# Mutating an antibody Fv against a polyketide cyclase / dehydrase and lipid transport protein

The target, polyketide cyclase / dehydrase and lipid transport: MHQPEDELLAEALGRINYGGKIASRFLKNDISEFDSELQLGFGPALERVRTVLVELAPGARPELEAAGTDRVTLRVLTGGGALNLNPVVVTVEVTRSGEQTTAVHVRAIAKEGLIKQRAGQKTAERVAALLNGAGPSR

The starting Fv, with VH and VL each numbered sequentially: VH: QVQLQESGPGLVKPSQTLSLTCSFSGFSLSTSAVGVGWIRQPSGKGLEWLAHILWNDFKYYNPSLKSRLTISKDTSKNQVSLKITSVTAADTAVYFCAHVNAAFYSFDYWGQGTLVTVSS VL: DIQMTQSTSSLSASVGDRVTITCRASQSINNELNWYQQKPGKAVKLLIYYASLLKSGVPSRFSGSGSGTDYTLTISSLQQEDFATYFCQQGRYYPLTFGQGTKLEIK

Computed backbone of the complex, before any changes:
């Protein structure tokens, strides 16, 4: 279940600094997950999820991990923490649960360093806010 | 109701700069994952994507025309502009602007198109 | 660049027919395939996005299917208003590219 995420995190950490890929094997994962049910049919729900992922990672495209008529799994790599150098892998599973309802499972995973930045938790909280349509206050 | 309308010169002489404006309503370029793009269609031929600009000011150009294209937006006026420099007869086409949904890179709503003829 | 091929440029059919229009990508596009309808004098209309999702307001007789490189638009029972040109378009790789179009004509 977590193997592709660990590989993506290791690669991202390796690009940031020398030895980061190897060191990541010894770091713990900061994992945050939540479920939500959108009052939207599958197509509109998938659109909202993809919109959130595009906003979260503007330079990246969500990768399709699995696709079906009733279920899609999307994954993005995004930055977090200071200077966006704390990589977070966000995986979203979108599952039809009714004609006008869609279940969404969000998983945000990052490596935990010496100073706990809680990048996985903060990213999951941001995704939850974006899925609920919470925008900047005026 | 989403609506888009192209405006352009109709006739342009070779080597000049073609300037097009897309005016739209029913959506905003400040909305996440929204953009406006330009597509052209020569008479009796297929569609060619030219460029689009997204809500976050990211700009993307067709490489076959990249050095000749400039896209810009005025979010407060709900307008997007495209300039094409050094035009030739190959640039004669109907030009469309369209709402871009960056979640799928689909063109969800199109204008009616405006014909531009490049002729001496 | 991704070449989008609609091998049939023109197709004749009668009202009530089941019609299929095919589109092939030169490499896998991960369901990032959209279908459009173009009629003279009207704005181009998005029908299907993400290979199989029906755009709001599009009649349910339209459906999309396919994966990888091969995609199909189906009209289950052709109506008089469906005579038009149909384009596929991939959204996975820049430059965004369209198929050459398939003109659906009355038999």
């Amino acid at each position: 279940m977590h193997q592709p995420e660990d590989e993506l995190l290791a690669e991202a950490l390796g690009r940031i600094n020398y030895g980061g890929k190897i060191a990541s094997r010894f770091l713990k994962n900061d994992i945050s997950e939540f479920d939500s049910e959108l009052q939207l049919g599958f197509g509109p729900a998938l659109e909202r999820v993809r919109t959130v992922l595009v906003e979260l990672a503007p330079g990246a495209r969500p990768e399709l991990e699995a696709a079906g008529t009733d279920r899609v799994t999307l994954r993005v790599l995004t930055g977090g923490g200071a200077l966006n150098l704390n990589p977070v892998v966000v995986t979203v599973e979108v599952t039809r649960s009714g004609e006008q309802t869609t279940a969404v499972h969000v998983r945000a995973i990052a490596k935990e360093g010496l100073i706990k930045q809680r990048a996985g938790q903060k990213t999951a909280e941001r995704v939850a806010a974006l899925l609920n349509g919470a925008g900047p206050s005026r | 109701q989403v609506q888009l309308q192209e405006s352009g010169p109709g006739l342009v002489k070779p080597s000049q700069t073609l300037s097009l404006t897309c005016s739209f309503s029913g959506f905003s370029l400040s909305t996440s994952a929204v953009g406006v793009g330009w597509i052209r269609q020569p008479s009796g031929k297929g569609l060619e994507w030219l460029a689009h600009i997204l809500w976050n000011d990211f700009k993307y150009y067709n490489p076959s025309l990249k050095s000749r294209l400039t896209i810009s937006k005025d979010t407060s006026k709900n307008q997007v502009s495209l300039k094409i420099t050094s035009v030739t007869a190959a640039d004669t086409a109907v030009y469309f602007c369209a709402h871009v949904n960056a979640a799928f890179y689909s063109f969800d709503y199109w204008g009616q198109g405006t014909l531009v003829t490049v002729s001496s | 660049d991704i070449q989008m091929t609609q091998s049939t440029s023109s197709l004749s059919a009668s009202v009530g027919d089941r019609v299929t229009i095919t589109c092939r990508a030169s490499q896998s596009i991960n369901n990032e395939l959209n279908w459009y309808q173009q009629k003279p004098g009207k704005a181009v209309k998005l029908l299907i996005y993400y290979a199989s999702l029906l755009k709001s307001g599009v009649p349910s007789r339209f459906s999309g299917s396919g994966s990888g490189t091969d995609y199909t638009l189906t009209i289950s029972s052709l109506q008089q208003e469906d005579f038009a040109t149909y384009f596929c378009q991939q959204g996975r790789y820049y430059p965004l590219t369209f198929g050459q179009g398939t003109k659906l004509e009355i038999k």

Every structure here is a computed model, and every binding outcome is a prediction drawn from those models, not a measurement.

## Round 1: VL Tyr50

The first mutation puts phenylalanine in place of VL Tyr50, a CDR-L2 residue that rests against target Leu46. Predicted binding is improved, and this variant becomes the incumbent, the design that further mutations build on. The ring keeps Leu46 and also reaches target Val72. Dropping the hydroxyl probably suits this nonpolar patch.

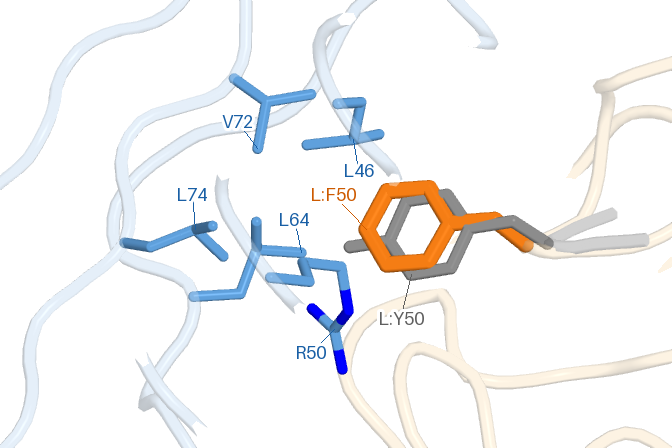
Phenylalanine (orange, new) in place of VL Tyr50 (gray, old), with target residues including Leu46, Arg50 and Val72 in blue. In every panel, a dashed line is a polar contact in that particular model; the text counts only contacts that most of the models share.

## Round 2: VH Ala103, Phe104 and Tyr105

CDR-H3 receives aspartate in place of VH Ala103, lysine in place of VH Phe104 and aspartate in place of VH Tyr105. The alanine touches target Arg50 and makes a backbone hydrogen bond to it, the phenylalanine lies against target Leu46, Glu47 and Arg50, and the tyrosine against target Arg61.

The result is a large predicted loss, with no reliable bound arrangement. Three new charges may be too costly to bury, though no single mutation can be blamed.

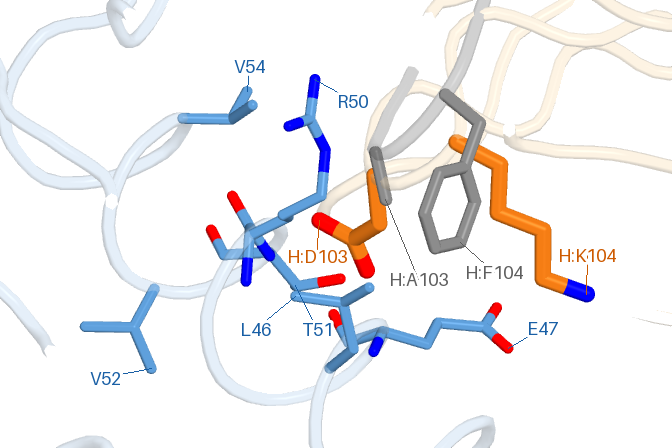
Aspartate in place of VH Ala103 and lysine in place of VH Phe104, overlaid on the incumbent's pose near target Leu46, Glu47 and Arg50.

## Round 3: VH Tyr105, VL Tyr49 and VL Phe50

Alanine goes in place of VH Tyr105, tryptophan in place of VL Tyr49 and methionine in place of VL Phe50. On the target, the VH tyrosine contacts Arg61, the VL framework tyrosine grazes Gly43, and the phenylalanine covers Leu46 and Val72.

Predicted binding is sharply reduced, and the Fv cannot be placed with confidence. Removing two contacting rings while enlarging a third may disrupt the fit, but these effects cannot be separated.

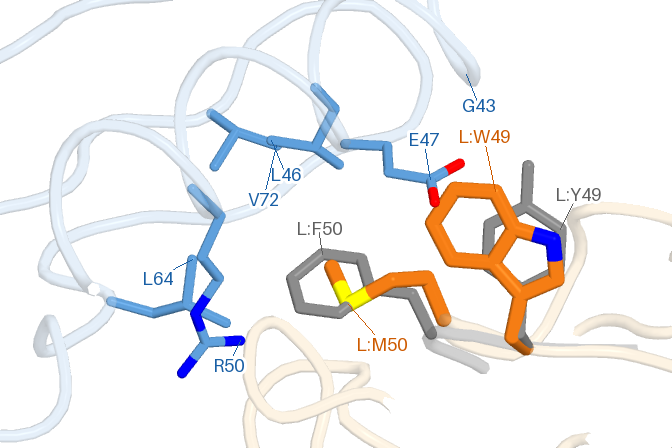
Methionine in place of VL Phe50 and tryptophan in place of VL Tyr49, with target Gly43, Leu46 and Val72.

## Round 4: VH Tyr105

Phenylalanine in place of VH Tyr105 removes just the hydroxyl from the ring beside target Arg61. Predicted binding is essentially unchanged, so the incumbent stays. The new ring still meets Arg61, and VH Phe58 picks up target Gly59. The hydroxyl appears to contribute little.

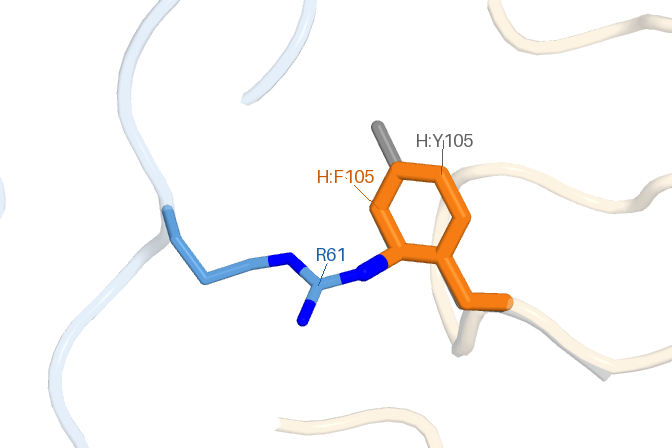
Phenylalanine in place of VH Tyr105, beside target Arg61.

## Round 5: VH Tyr105

Asparagine in place of VH Tyr105 swaps the ring on target Arg61 for a small, neutral amide. This is a predicted gain, and the mutation joins the incumbent.

The asparagine still touches Arg61, but that arginine changes partners: it gains backbone hydrogen bonds from VH Ala102 and Ala103 and loses those from VL Gly91 and Arg92. VH Phe58 also gains target Gly59, while VL Phe50 loses target Val72. The smaller side chain plausibly lets Arg61 settle against the CDR-H3 backbone, as neither aromatic residue does.

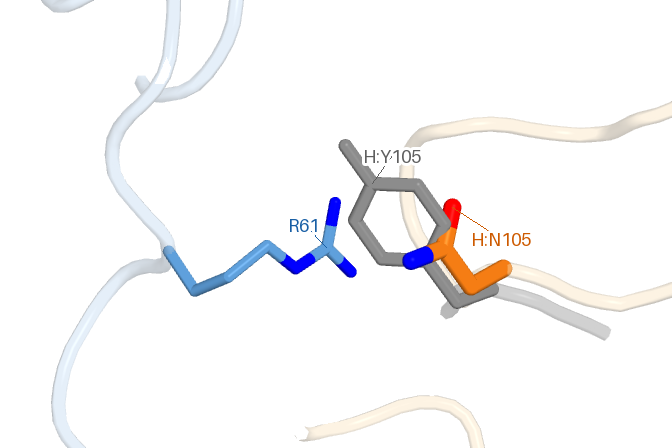
Asparagine in place of VH Tyr105, beside target Arg61.

## Round 6: VH Phe58, VL Ser52 and VL Tyr94

This round combines lysine in place of VH Phe58 (CDR-H2), asparagine in place of VL Ser52 (CDR-L2) and proline in place of VL Tyr94 (CDR-L3). The phenylalanine sits on target Pro58 and Gly59, while neither VL residue has a consistent target contact.

The combination is predicted to be helpful, and all three mutations are carried forward. The lysine only brushes Gly59, the two new VL residues make no lasting contact, and VL Arg92 gains a hydrogen bond to the backbone of target Pro62. Proline might steady CDR-L3 for that bond, but the credit belongs to the set.

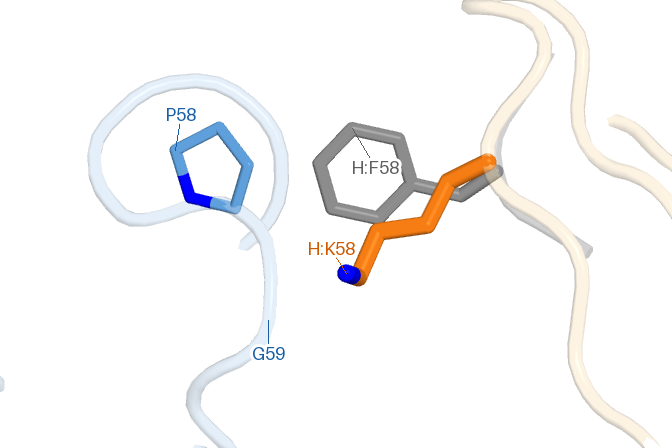
Lysine in place of VH Phe58, with target Pro58 and Gly59.

## Round 7: VL Leu53

Next is asparagine in place of VL Leu53, which leans from CDR-L2 onto target Gly43. A large predicted loss follows, and the model finds no dependable pose. Glycine leaves the helix backbone exposed, and leucine may cover that surface, or support its own loop, better than a polar amide.

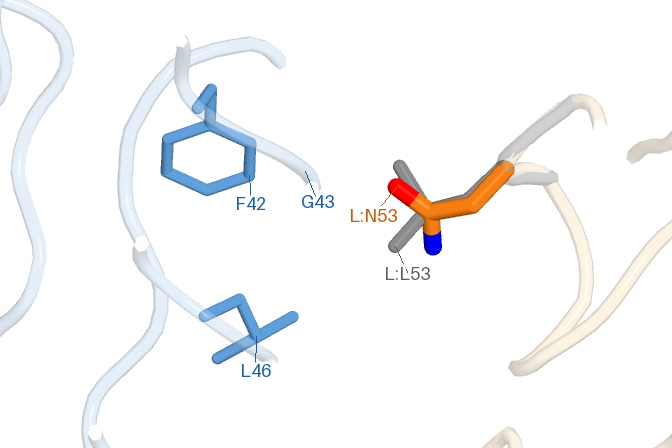
Asparagine in place of VL Leu53, overlaid on the incumbent's pose near target Phe42, Gly43 and Leu46.

## Round 8: VL Leu33

Valine goes in place of VL Leu33, a CDR-L1 residue with no regular target contact. The mutation is predicted to be harmless, but it is not kept. Valine also stays off the target, and VH Asn105 loses its contact with target Arg61, which suggests that this direct touch matters little.

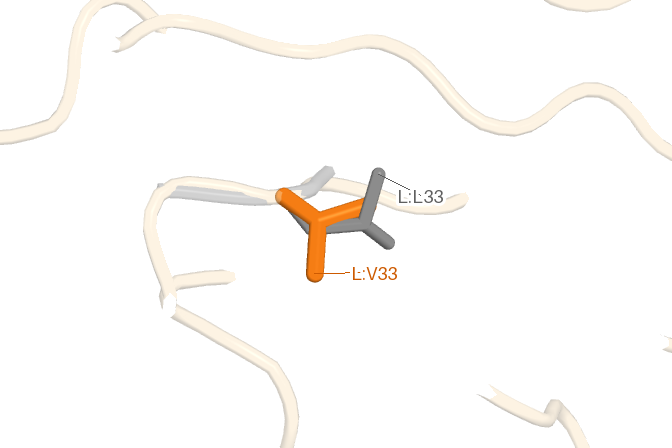
Valine in place of VL Leu33, with no target residue near enough to show.

## Round 9: VH Ser32, VL Phe50 and VL Arg92

The mutations are alanine in place of VH Ser32, tyrosine in place of VL Phe50 and lysine in place of VL Arg92. The CDR-H1 serine hydrogen-bonds to target Glu55, and the phenylalanine now lies against target Leu46 and Arg50. The CDR-L3 arginine touches target Arg61, bonds to the Pro62 backbone and forms a salt bridge with Glu63.

Together they are predicted to be very harmful. Alanine touches Glu55 without the hydrogen bond, tyrosine keeps both ring contacts, and lysine only skims Arg61. The lost polar bonds are the likely cause, though this round cannot apportion it.

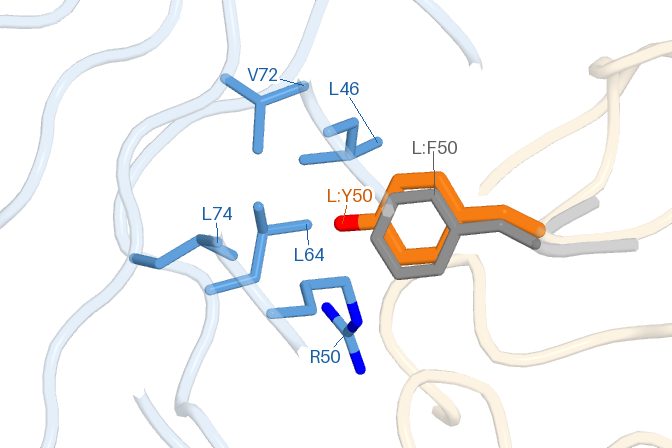
Tyrosine in place of VL Phe50, with target Leu46, Arg50 and Val72.

## Round 10: VL Arg92

Lysine in place of VL Arg92 now comes alone, at the position that engages target Arg61, Pro62 and Glu63. Predicted binding is greatly reduced.

Only a glancing contact with Arg61 survives. VL Asn30 also loses its hydrogen bond to Glu63, and VL Asn31 its contact with target Leu64. Positive charge is apparently insufficient: arginine's broad guanidinium can bridge several partners more readily than lysine's single amine. This mutation could account for round 9, although that does not clear the other two.

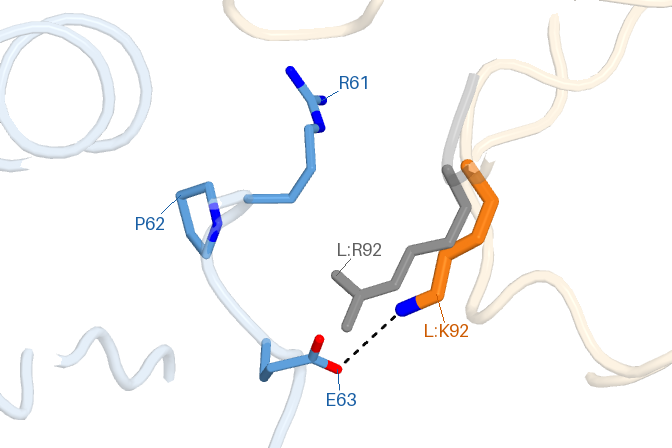
Lysine in place of VL Arg92, with target Arg61, Pro62 and Glu63.

## Round 11: VH Trp55

In CDR-H2, tyrosine goes in place of VH Trp55, which rests on target Glu55. There is no clear predicted gain or loss, and the incumbent stands. Tyrosine hydrogen-bonds to Glu55, so the new bond may roughly offset the lost packing.

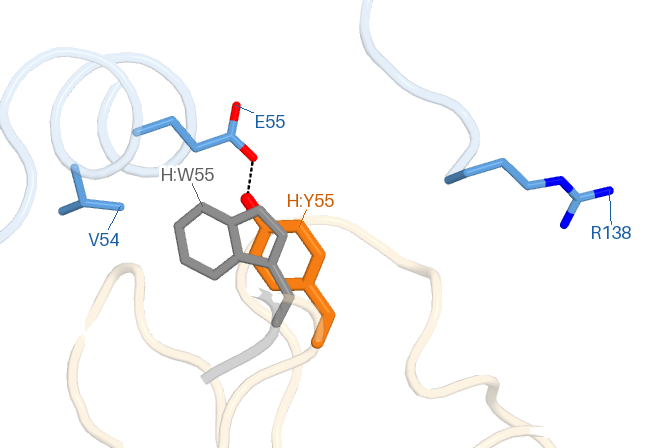
Tyrosine in place of VH Trp55, with target Val54, Glu55 and Arg138.

## Round 12: VL Tyr49

Threonine in place of VL Tyr49 shortens the framework residue that just reaches target Gly43. This leaves predicted binding about the same, and tyrosine is retained. Threonine makes no stable target contact, and VH Phe104 slips off target Leu46. The framework ring seems to be peripheral.

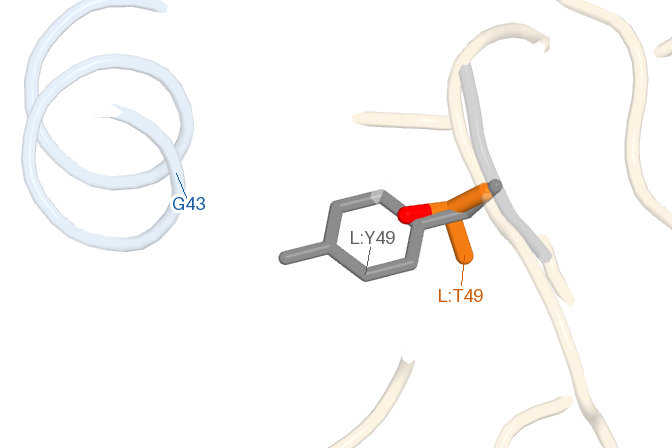
Threonine in place of VL Tyr49, near target Gly43.

## Round 13: VH Phe104, VL Asn30 and VL Tyr49

Here lysine goes in place of VH Phe104, tryptophan in place of VL Asn30 and threonine in place of VL Tyr49. On the target, the phenylalanine spans Leu46, Glu47 and Arg50, the CDR-L1 asparagine hydrogen-bonds to Glu63 and touches Leu64, and the tyrosine grazes Gly43.

The predicted loss is large, and no convincing complex emerges. Since threonine is tolerated alone, suspicion falls on the lysine's charge, the tryptophan's bulk, or both.

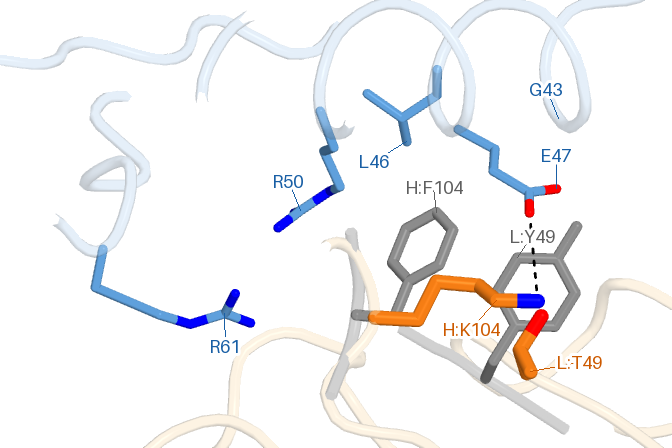
Lysine in place of VH Phe104 and threonine in place of VL Tyr49, with target Gly43, Leu46, Glu47 and Arg50.

## Round 14: VH Thr31

Serine in place of VH Thr31 trims a methyl group from a CDR-H1 residue without a persistent target contact. Predicted binding is effectively unchanged, and the mutation is set aside. Serine makes no such contact either. VL Leu53 loses its touch on target Gly43, so that contact alone probably does not explain round 7.

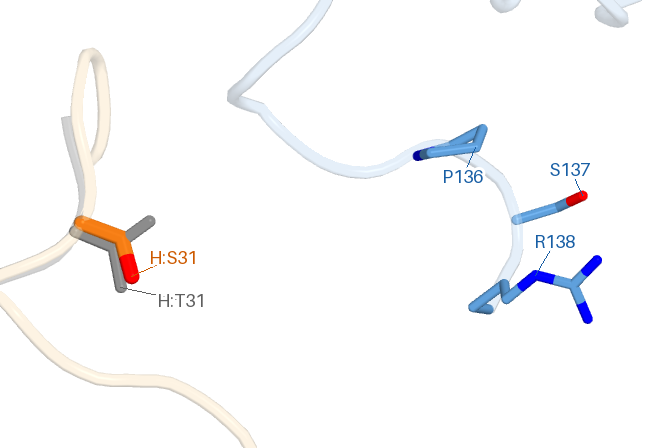
Serine in place of VH Thr31, with target Pro136, Ser137 and Arg138.

## Round 15: VH Phe104

Tyrosine in place of VH Phe104 adds a hydroxyl to the ring lying across target Leu46, Glu47 and Arg50. The mutation is predicted to be severely harmful, and the binding pose becomes uncertain. With no contacts to inspect, a reasonable guess is that the site offers the hydroxyl neither room nor a bonding partner.

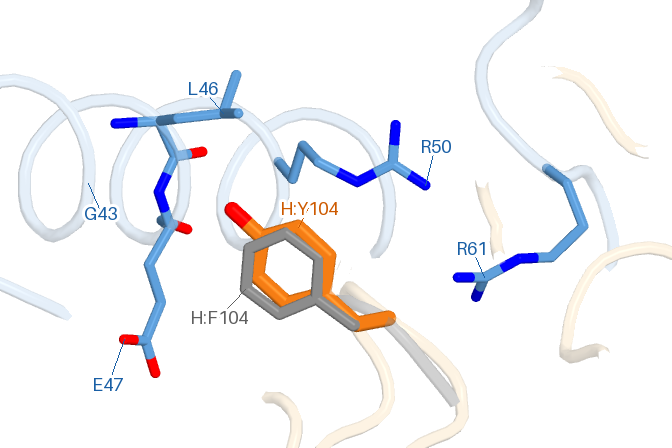
Tyrosine in place of VH Phe104, overlaid on the incumbent's pose near target Leu46, Glu47 and Arg50.

## Round 16: VL Arg92

Aspartate in place of VL Arg92 reverses the charge facing target Arg61, Pro62 and Glu63. Predicted binding is reduced by a wide margin, leaving no trustworthy pose. Aspartate cannot donate arginine's hydrogen bonds and probably repels Glu63. As with lysine, the guanidinium seems to be what is missing.

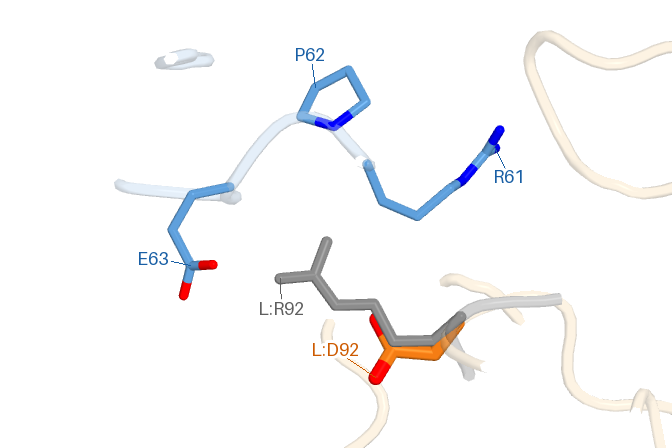
Aspartate in place of VL Arg92, overlaid on the incumbent's pose near target Arg61, Pro62 and Glu63.

## Round 17: VL Asn30

Lysine goes in place of VL Asn30, which hydrogen-bonds to target Glu63 and touches target Leu64. The outcome is a predicted loss, milder than the previous round's, and the incumbent stays.

Lysine keeps Leu64 but does not bond to Glu63 despite its opposite charge, and VL Arg92 loses its bond to target Pro62. The short amide likely fits this network better than a long cation next to the arginine.

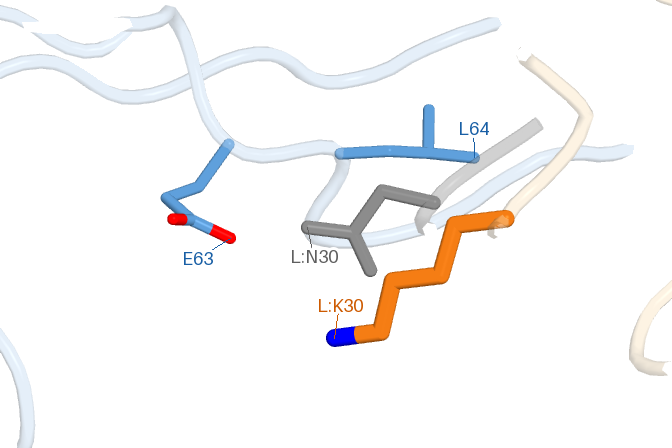
Lysine in place of VL Asn30, with target Glu63 and Leu64.

## The final design and what the target wants

The best design is the incumbent from round 6, with predicted binding greatly improved over the start and a confidently modeled interface. Its new residues are VH Lys58 and Asn105, and VL Phe50, Asn52 and Pro94.

Final sequence: VH: QVQLQESGPGLVKPSQTLSLTCSFSGFSLSTSAVGVGWIRQPSGKGLEWLAHILWNDKKYYNPSLKSRLTISKDTSKNQVSLKITSVTAADTAVYFCAHVNAAFNSFDYWGQGTLVTVSS VL: DIQMTQSTSSLSASVGDRVTITCRASQSINNELNWYQQKPGKAVKLLIYFANLLKSGVPSRFSGSGSGTDYTLTISSLQQEDFATYFCQQGRYPPLTFGQGTKLEIK

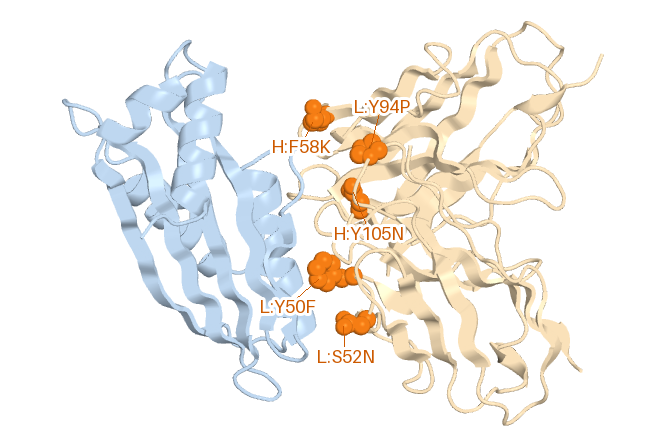
The final complex, with the target pale blue, the binder pale orange and the mutated side chains as orange spheres.

Along the target helix bearing Leu46 and Arg50, the predictions favor nonpolar side chains: phenylalanine at VH 104 and VL 50, and leucine at VL 53. Polar contacts surround them, from VH Asn101 to target Glu47, VH Ser32 to target Glu55, and VL Glu32 to target Arg50 and Arg61, although none of these three is tested alone.

Along target Arg61 to Leu64, they favor precise hydrogen bonding: arginine at VL 92, asparagine at VL 30, and asparagine over a ring at VH 105, with the CDR-H3 backbone holding Arg61. VH 31, VH 55, VL 33 and VL 49 each tolerate the one single mutation tried.

For predicted binding, avoid adding hydroxyls to the two phenylalanines, putting an amide at VL 53, loading CDR-H3 with charges, or replacing VL Arg92 or Asn30 on the strength of charge alone.